The target is the transcription regulator PadR N-terminal domain-containing protein from Gemmatimonas sp. SG8_17.

Target sequence: MGRRQATDEASTLTPLMFQILVALSQGERHGYAIMQEIEERTGGAFTIGAGSLYRSIKQLVDARFIVELEETSPAHRQRRHYRLTPAGRKRAKLEARVFGDMVEWARDARLLDPYKA

Starting minibinder: SAEEIDRANIMMDFLYRIMKTAAKNLGPEELRKVKLKVLDILKIMIKKLSGEARDQTEQFYDFVLDAVEQ

Predicted starting complex, target first:
């Protein structure tokens, strides 16, 4: 059954799953390139394990938010890379808006330092 | 199996953390030696694993191998 229901329990994204979708929104990437980008972008605030990475990737593939592709270069080892699907992009946009609203709420409550450009 | 996948994930997490610590503290030659030892360990793991656990471990092996060749 697809994502036709607006229930949180149907397909709750973990923070790591969301970050994978964001990383793939900028282009196709190999699994460990995704992990490196997330850690760089978060300044190491999120500790990412190899097992957690691949478990989240499998869940996102199973949910059809990303697809697994194979490289076709015969000169190099075959490596799996991933691409965001239209459904995954839509879900990432929704999740990003929810997080943005929560950050604005935290800002209104004075939990954040003033943002610097 | 679920247990096999969990054990493989724990080991991959450990090996990844070793590589990250090495990258922060060691120069390129020593980091390369650590990556090569990680590859040796992964070869042993792959021979003992099957199914999804093996697939995930082979992907990590390929990632480390690519990092060594860079």

Every structure and binding outcome here comes from computation, not experiment.

## Round 1: Leu65 and Asp66

The starting binder, our first baseline, has no reliable pose on the target. If only predicted gains are worth keeping, do Leu65 to Glu and Asp66 to Asn, in its third helix, qualify?

They don't; predicted binding goes down, and both are dropped. The variant also lacks a reliable pose, so no contacts explain why.

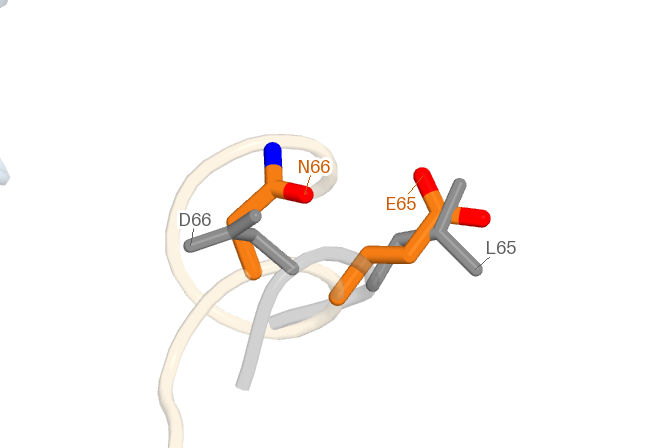
Leu65 to Glu and Asp66 to Asn, with the old binder overlaid on the new pose: old side chains are gray, new ones orange, and target residues blue, though none is near enough to appear here. Only one of the repeated predictions is pictured each time, with dashes for its possible hydrogen bonds; the text counts only contacts that most of the models share.

## Round 2: Gln56 and Phe63

Is there any binding penalty from Gln56 to Leu and Phe63 to Tyr, third-helix positions with no established contacts?

Yes, a penalty is predicted. The binder's placement stays uncertain, as does the cause.

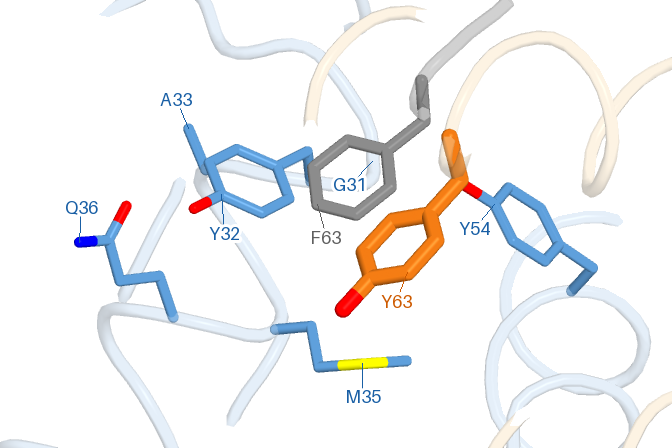
Phe63 to Tyr, with target Tyr32, Met35 and Tyr54.

## Round 3: Asp13 and Gln59

Does the still unplaced binder fare worse with Asp13 to Tyr in its first helix and Gln59 to Glu in its third?

It does, in the prediction, again without a trustworthy interface to interpret.

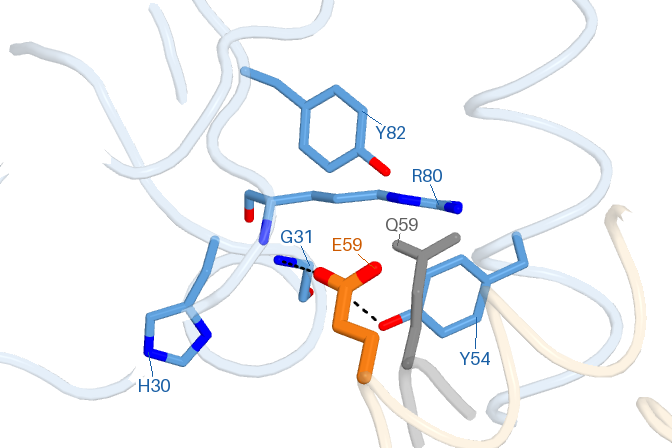
Gln59 to Glu, with target Tyr54, Arg80 and Tyr82.

## Round 4: Asn9 and Gln59

Neither position has a known partner. Do Asn9 to Tyr, in the first helix, and Gln59 to Ala enhance affinity, reduce it or leave it alone?

They greatly enhance predicted affinity and join the baseline. A credible pose emerges: Tyr9 lies against target Gly51, Tyr54 and Arg55, while Ala59 nestles against target Tyr54 and Arg80, with a backbone hydrogen bond to Tyr54. The ring probably adds buried surface while the small alanine lets the helix approach, though neither can be credited alone.

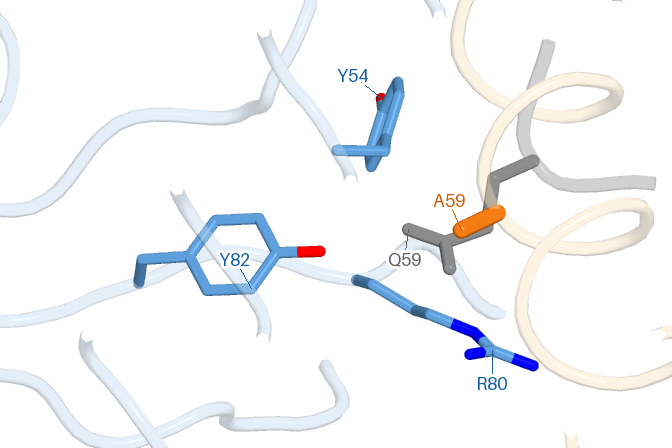
Gln59 to Ala, with target Tyr54, Arg80 and Tyr82.

## Round 5: Tyr9 and Lys20

On the first helix, Tyr9 covers the patch around target Tyr54, and Lys20 forms a salt bridge with target Glu39. Do Tyr9 to Arg and Lys20 to Glu bring stronger binding?

No, modelled binding weakens sharply. Neither new residue holds a contact, the pose shifts, and binder Met12 leaves target Ala50 and Tyr54. Besides the lost ring, repulsion from target Arg55 and Glu39 may contribute.

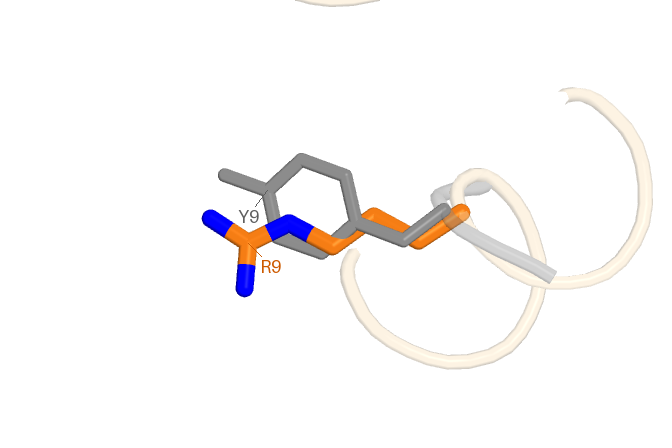
Tyr9 to Arg, with the old binder overlaid on the new pose and no target residue in range.

## Round 6: Glu52 and Asp66

In the third helix, Glu52 touches target Lys58, while Asp66 touches target Tyr32 and pairs with Arg79. Do Glu52 to Asp and Asp66 to Asn earn a place?

They do; predicted binding goes up, and both enter the baseline. Asp52 adds a salt bridge to Lys58. Asn66 gives up the Arg79 bridge, rests against target His30 and Tyr32, and hydrogen-bonds to target Arg77, which now also pairs with binder Glu69. This rearranged polar network plausibly explains the gain.

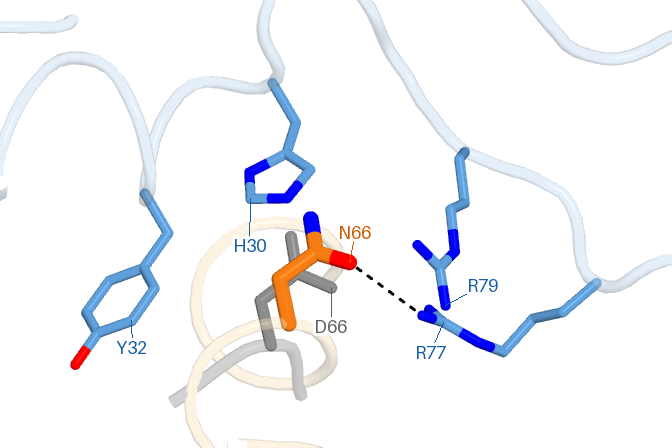
Asp66 to Asn, with target His30, Tyr32, Arg77 and Arg79.

## Round 7: Ile5 and Leu65

First-helix Ile5 leans on target Lys58, and Leu65 on target Arg77. Is there a cost to Ile5 to Leu and Leu65 to Glu?

Yes, a large predicted one. Leu5 keeps its contact and Glu65 even adds a salt bridge to Arg77, but binder Asn66 loses target Tyr32. These contacts hardly explain so steep a drop.

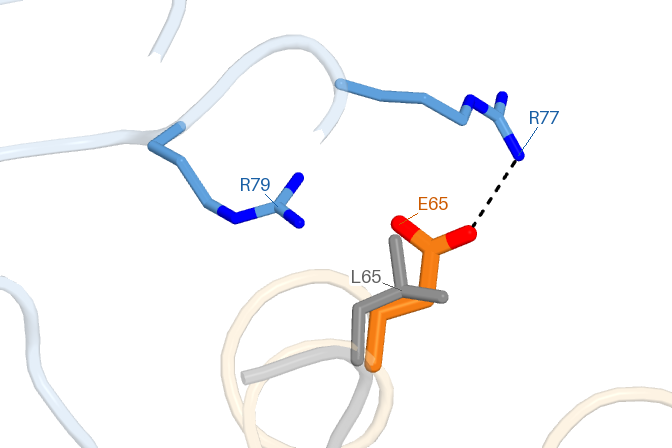
Leu65 to Glu, with target Arg77 and Arg79.

## Round 8: Leu65 and Glu69

Leu65 touches target Arg77, and nearby Glu69 bridges to target Arg77 and Arg79. Is binding poorer with Leu65 to Glu and Glu69 to Asp?

Yes, it is predicted to be. Asp69 keeps both bridges, but Glu65 finds no lasting partner and binder Asn66 loses its hydrogen bond to Arg77. Leucine may help position that arginine.

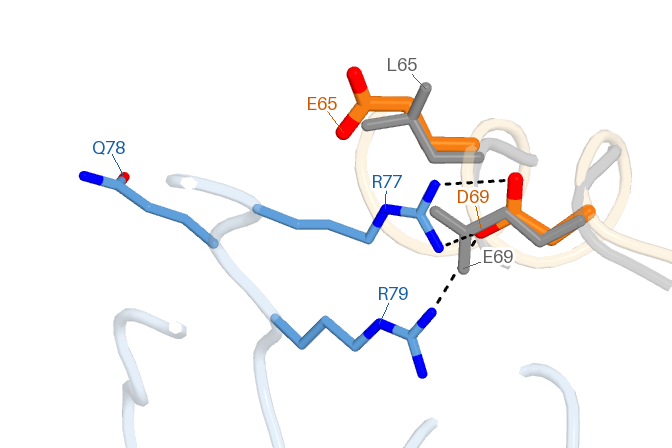
Leu65 to Glu and Glu69 to Asp, with target Arg77, Gln78 and Arg79.

## Round 9: Tyr16 and Glu69

First-helix Tyr16 sits on target Met35 and Ala50 and hydrogen-bonds to Glu39; binder Glu69 holds its arginines. Are Tyr16 to Phe and Glu69 to Asp helpful, harmful or neutral?

They harm computed affinity. Phe16 keeps the packing but lacks the hydroxyl for Glu39, and Asp69 loses target Arg79. Binder Asp62 and Asn66 lose their bonds to target Arg77, and Asn66 leaves target Tyr32. The thinner polar network is a likely cause.

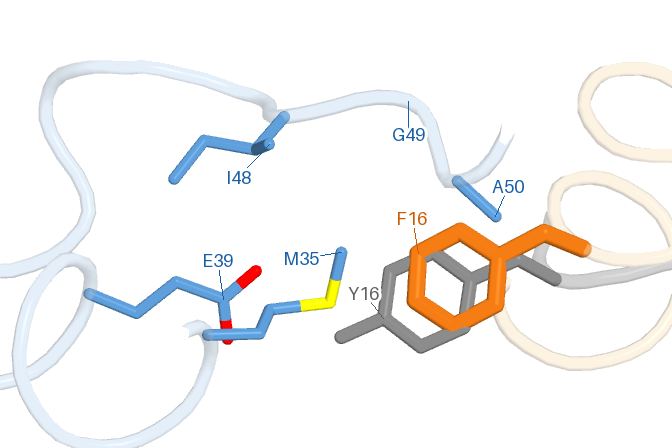
Tyr16 to Phe, with target Met35, Glu39 and Ala50.

## Round 10: Phe63 and Leu65

Phe63 nests among target Gly31, Tyr32, Met35, Leu53 and Tyr54, and Leu65 flanks target Arg77. Do Phe63 to Tyr and Leu65 to Arg strengthen binding?

No, predicted binding falls steeply, leaving no reliable pose. The hydroxyl may crowd a largely nonpolar pocket, and Arg65 may repel Arg77.

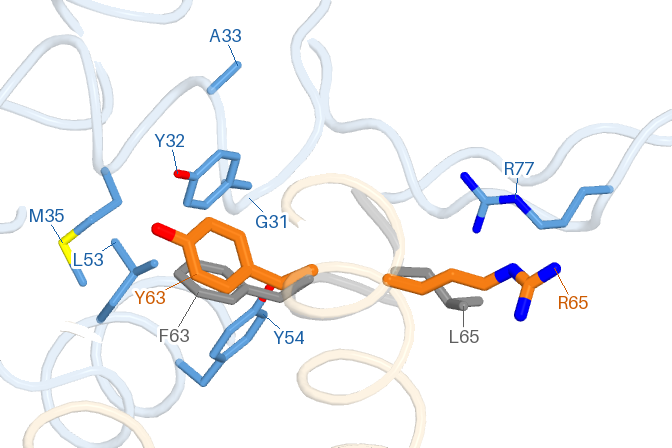
Phe63 to Tyr and Leu65 to Arg, overlaid on the earlier pose, with target Tyr32, Met35, Tyr54 and Arg77.

## Round 11: Tyr16 and Asp62

Tyr16 spans target Met35, Glu39 and Ala50. Third-helix Asp62 pairs with target Arg77, touches Arg79 and Arg80, and hydrogen-bonds to Arg80's backbone. Do Tyr16 to Ile and Asp62 to Ser make the cut?

They don't; predicted binding plunges, and the binder cannot be placed with confidence. Losing both a ring and a charge probably loosens both contacting helices.

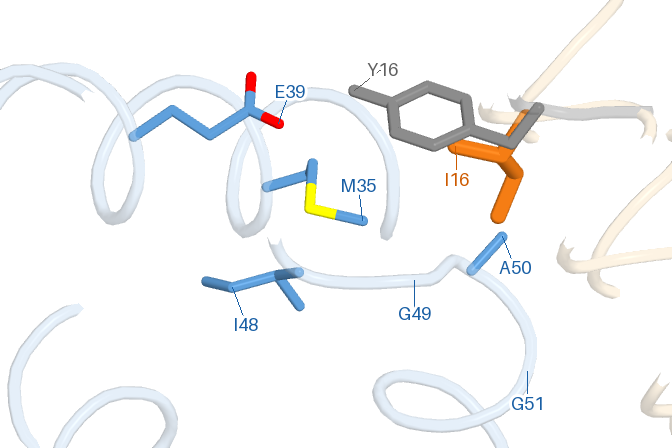
Tyr16 to Ile, overlaid on the earlier pose, with target Met35, Glu39 and Ala50.

## Round 12: Phe60 and Asp62

Phe60 rests on target Ala50 and Tyr54, while Asp62 grips the target's arginines. Is there any penalty from Phe60 to Leu and Asp62 to Glu?

Yes, a heavy one is predicted, with no dependable pose. Hydrophobic character and charge are preserved, which suggests that shape or reach matters at one or both positions.

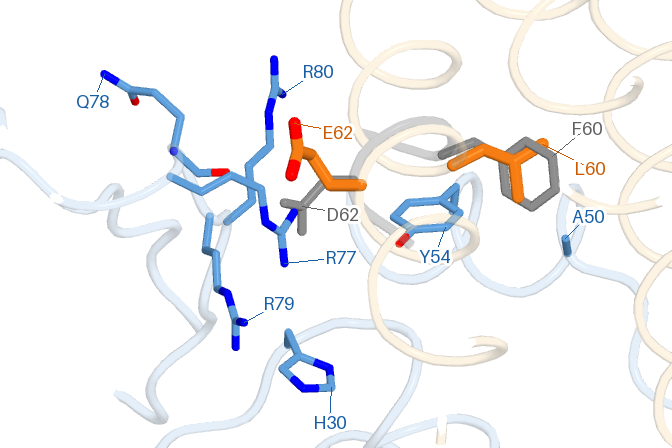
Phe60 to Leu and Asp62 to Glu, overlaid on the earlier pose, with target Ala50, Tyr54, Arg77 and Arg80.

## Round 13: Asp13 and Asp55

Asp13 touches target Gly49 and hydrogen-bonds to the backbone of Ala50 and Gly51. Third-helix Asp55 bonds with target Arg80 but sits near the like-charged target Glu68. Do Asp13 to Ser and Asp55 to Asn leave binding poorer?

Yes, far poorer in the prediction, and the pose becomes uncertain. Asp13 likely caps the start of a target helix, which serine may do less well, and asparagine cannot form a salt bridge.

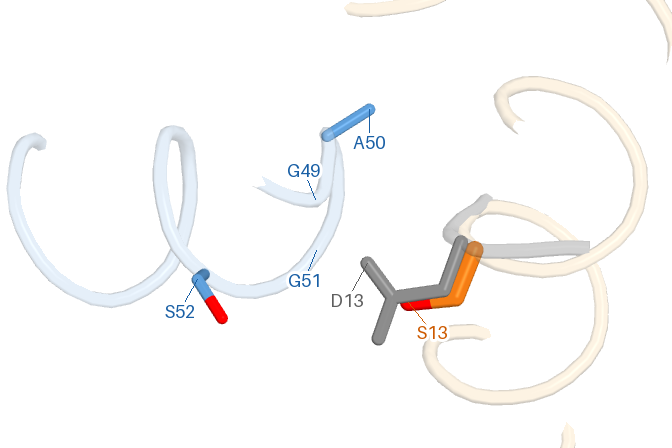
Asp13 to Ser, overlaid on the earlier pose, with target Gly49, Ala50 and Gly51.

## Round 14: Asp6 and Glu30

First-helix Asp6 pairs with target Arg55; second-helix Glu30 has no consistent partner. Do Asp6 to Glu and Glu30 to Gly raise, lower or preserve affinity?

They roughly preserve predicted affinity, so the baseline stands. Glu6 keeps the salt bridge, while binder Asn66 trades target Tyr32 for a hydrogen bond to Arg79, perhaps an even exchange.

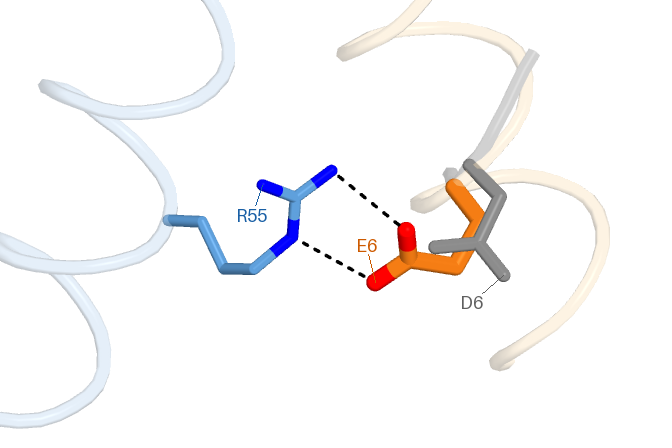
Asp6 to Glu, with target Arg55.

## Round 15: Glu58 and Ala67

On the third helix, Glu58 pairs with target Arg80 and Ala67 abuts target Tyr32. Do Glu58 to Asn and Ala67 to Glu tighten binding?

No, modelled binding is far weaker, with no convincing pose. Removing a salt bridge and pushing a larger, charged residue toward Tyr32 could each contribute.

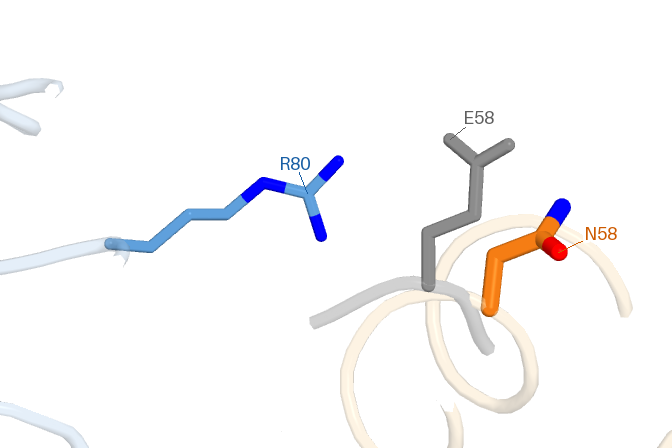
Glu58 to Asn, with target Arg80.

## Round 16: Asp52 and Ala59

Asp52 pairs with target Lys58, and Ala59 tucks against target Tyr54 and Arg80. Are Asp52 to Ile and Ala59 to Tyr worth keeping?

They aren't; predicted binding drops sharply and the placement is unreliable. Isoleucine forfeits the charge, and tyrosine is probably too bulky for alanine's niche.

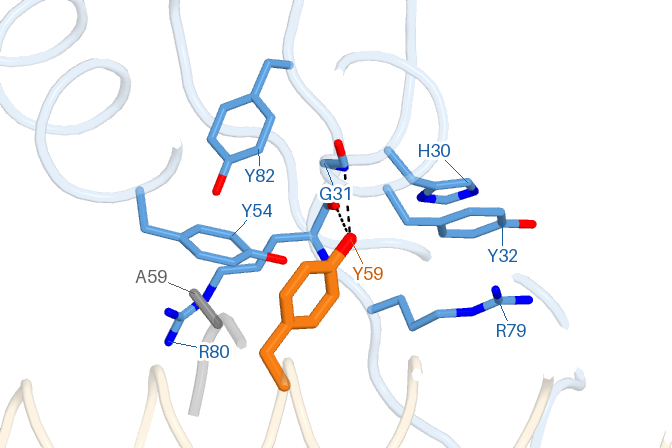
Ala59 to Tyr, with target Tyr54, Arg80 and Tyr82.

## What this target wants

The best design comes from round 6, carrying Tyr9, Asp52, Ala59 and Asn66. It has a confident modelled interface and is predicted to bind far better than the start.

Final sequence: SAEEIDRAYIMMDFLYRIMKTAAKNLGPEELRKVKLKVLDILKIMIKKLSGDARDQTEAFYDFVLNAVEQ

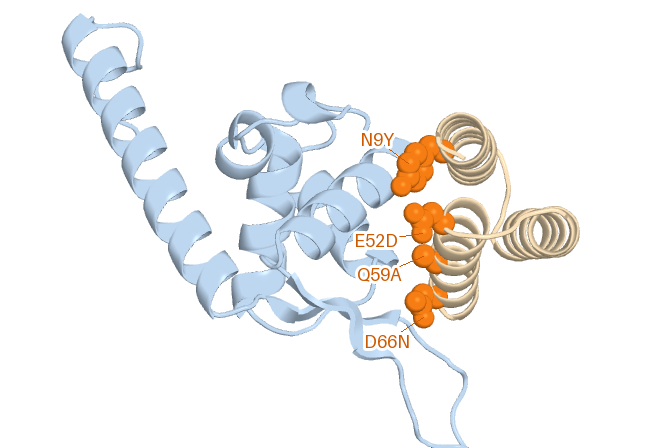
The final complex, with the target pale blue, the binder pale orange and the mutated side chains as orange spheres.

Because mutations come in pairs, preferences at single positions are inferences. The predictions favor a core of binder Tyr9, Met12, Phe60 and Phe63 around target Tyr54, with small alanines at binder positions 59 and 67. The first helix appears to want Asp13 against the target's Ala50 and Gly51 backbone, Tyr16 and Lys20 facing target Glu39, and either acid at position 6 for target Arg55.

Along the third helix, they favor Asp52 for target Lys58, and Asp55, Glu58, Asp62 and Glu69 for target Arg77, Arg79 and Arg80, alongside uncharged Leu65 and Asn66. They argue against a charge at binder position 65, bulk at 59, stripping away interface rings or acids, and assuming that similar side chains are interchangeable.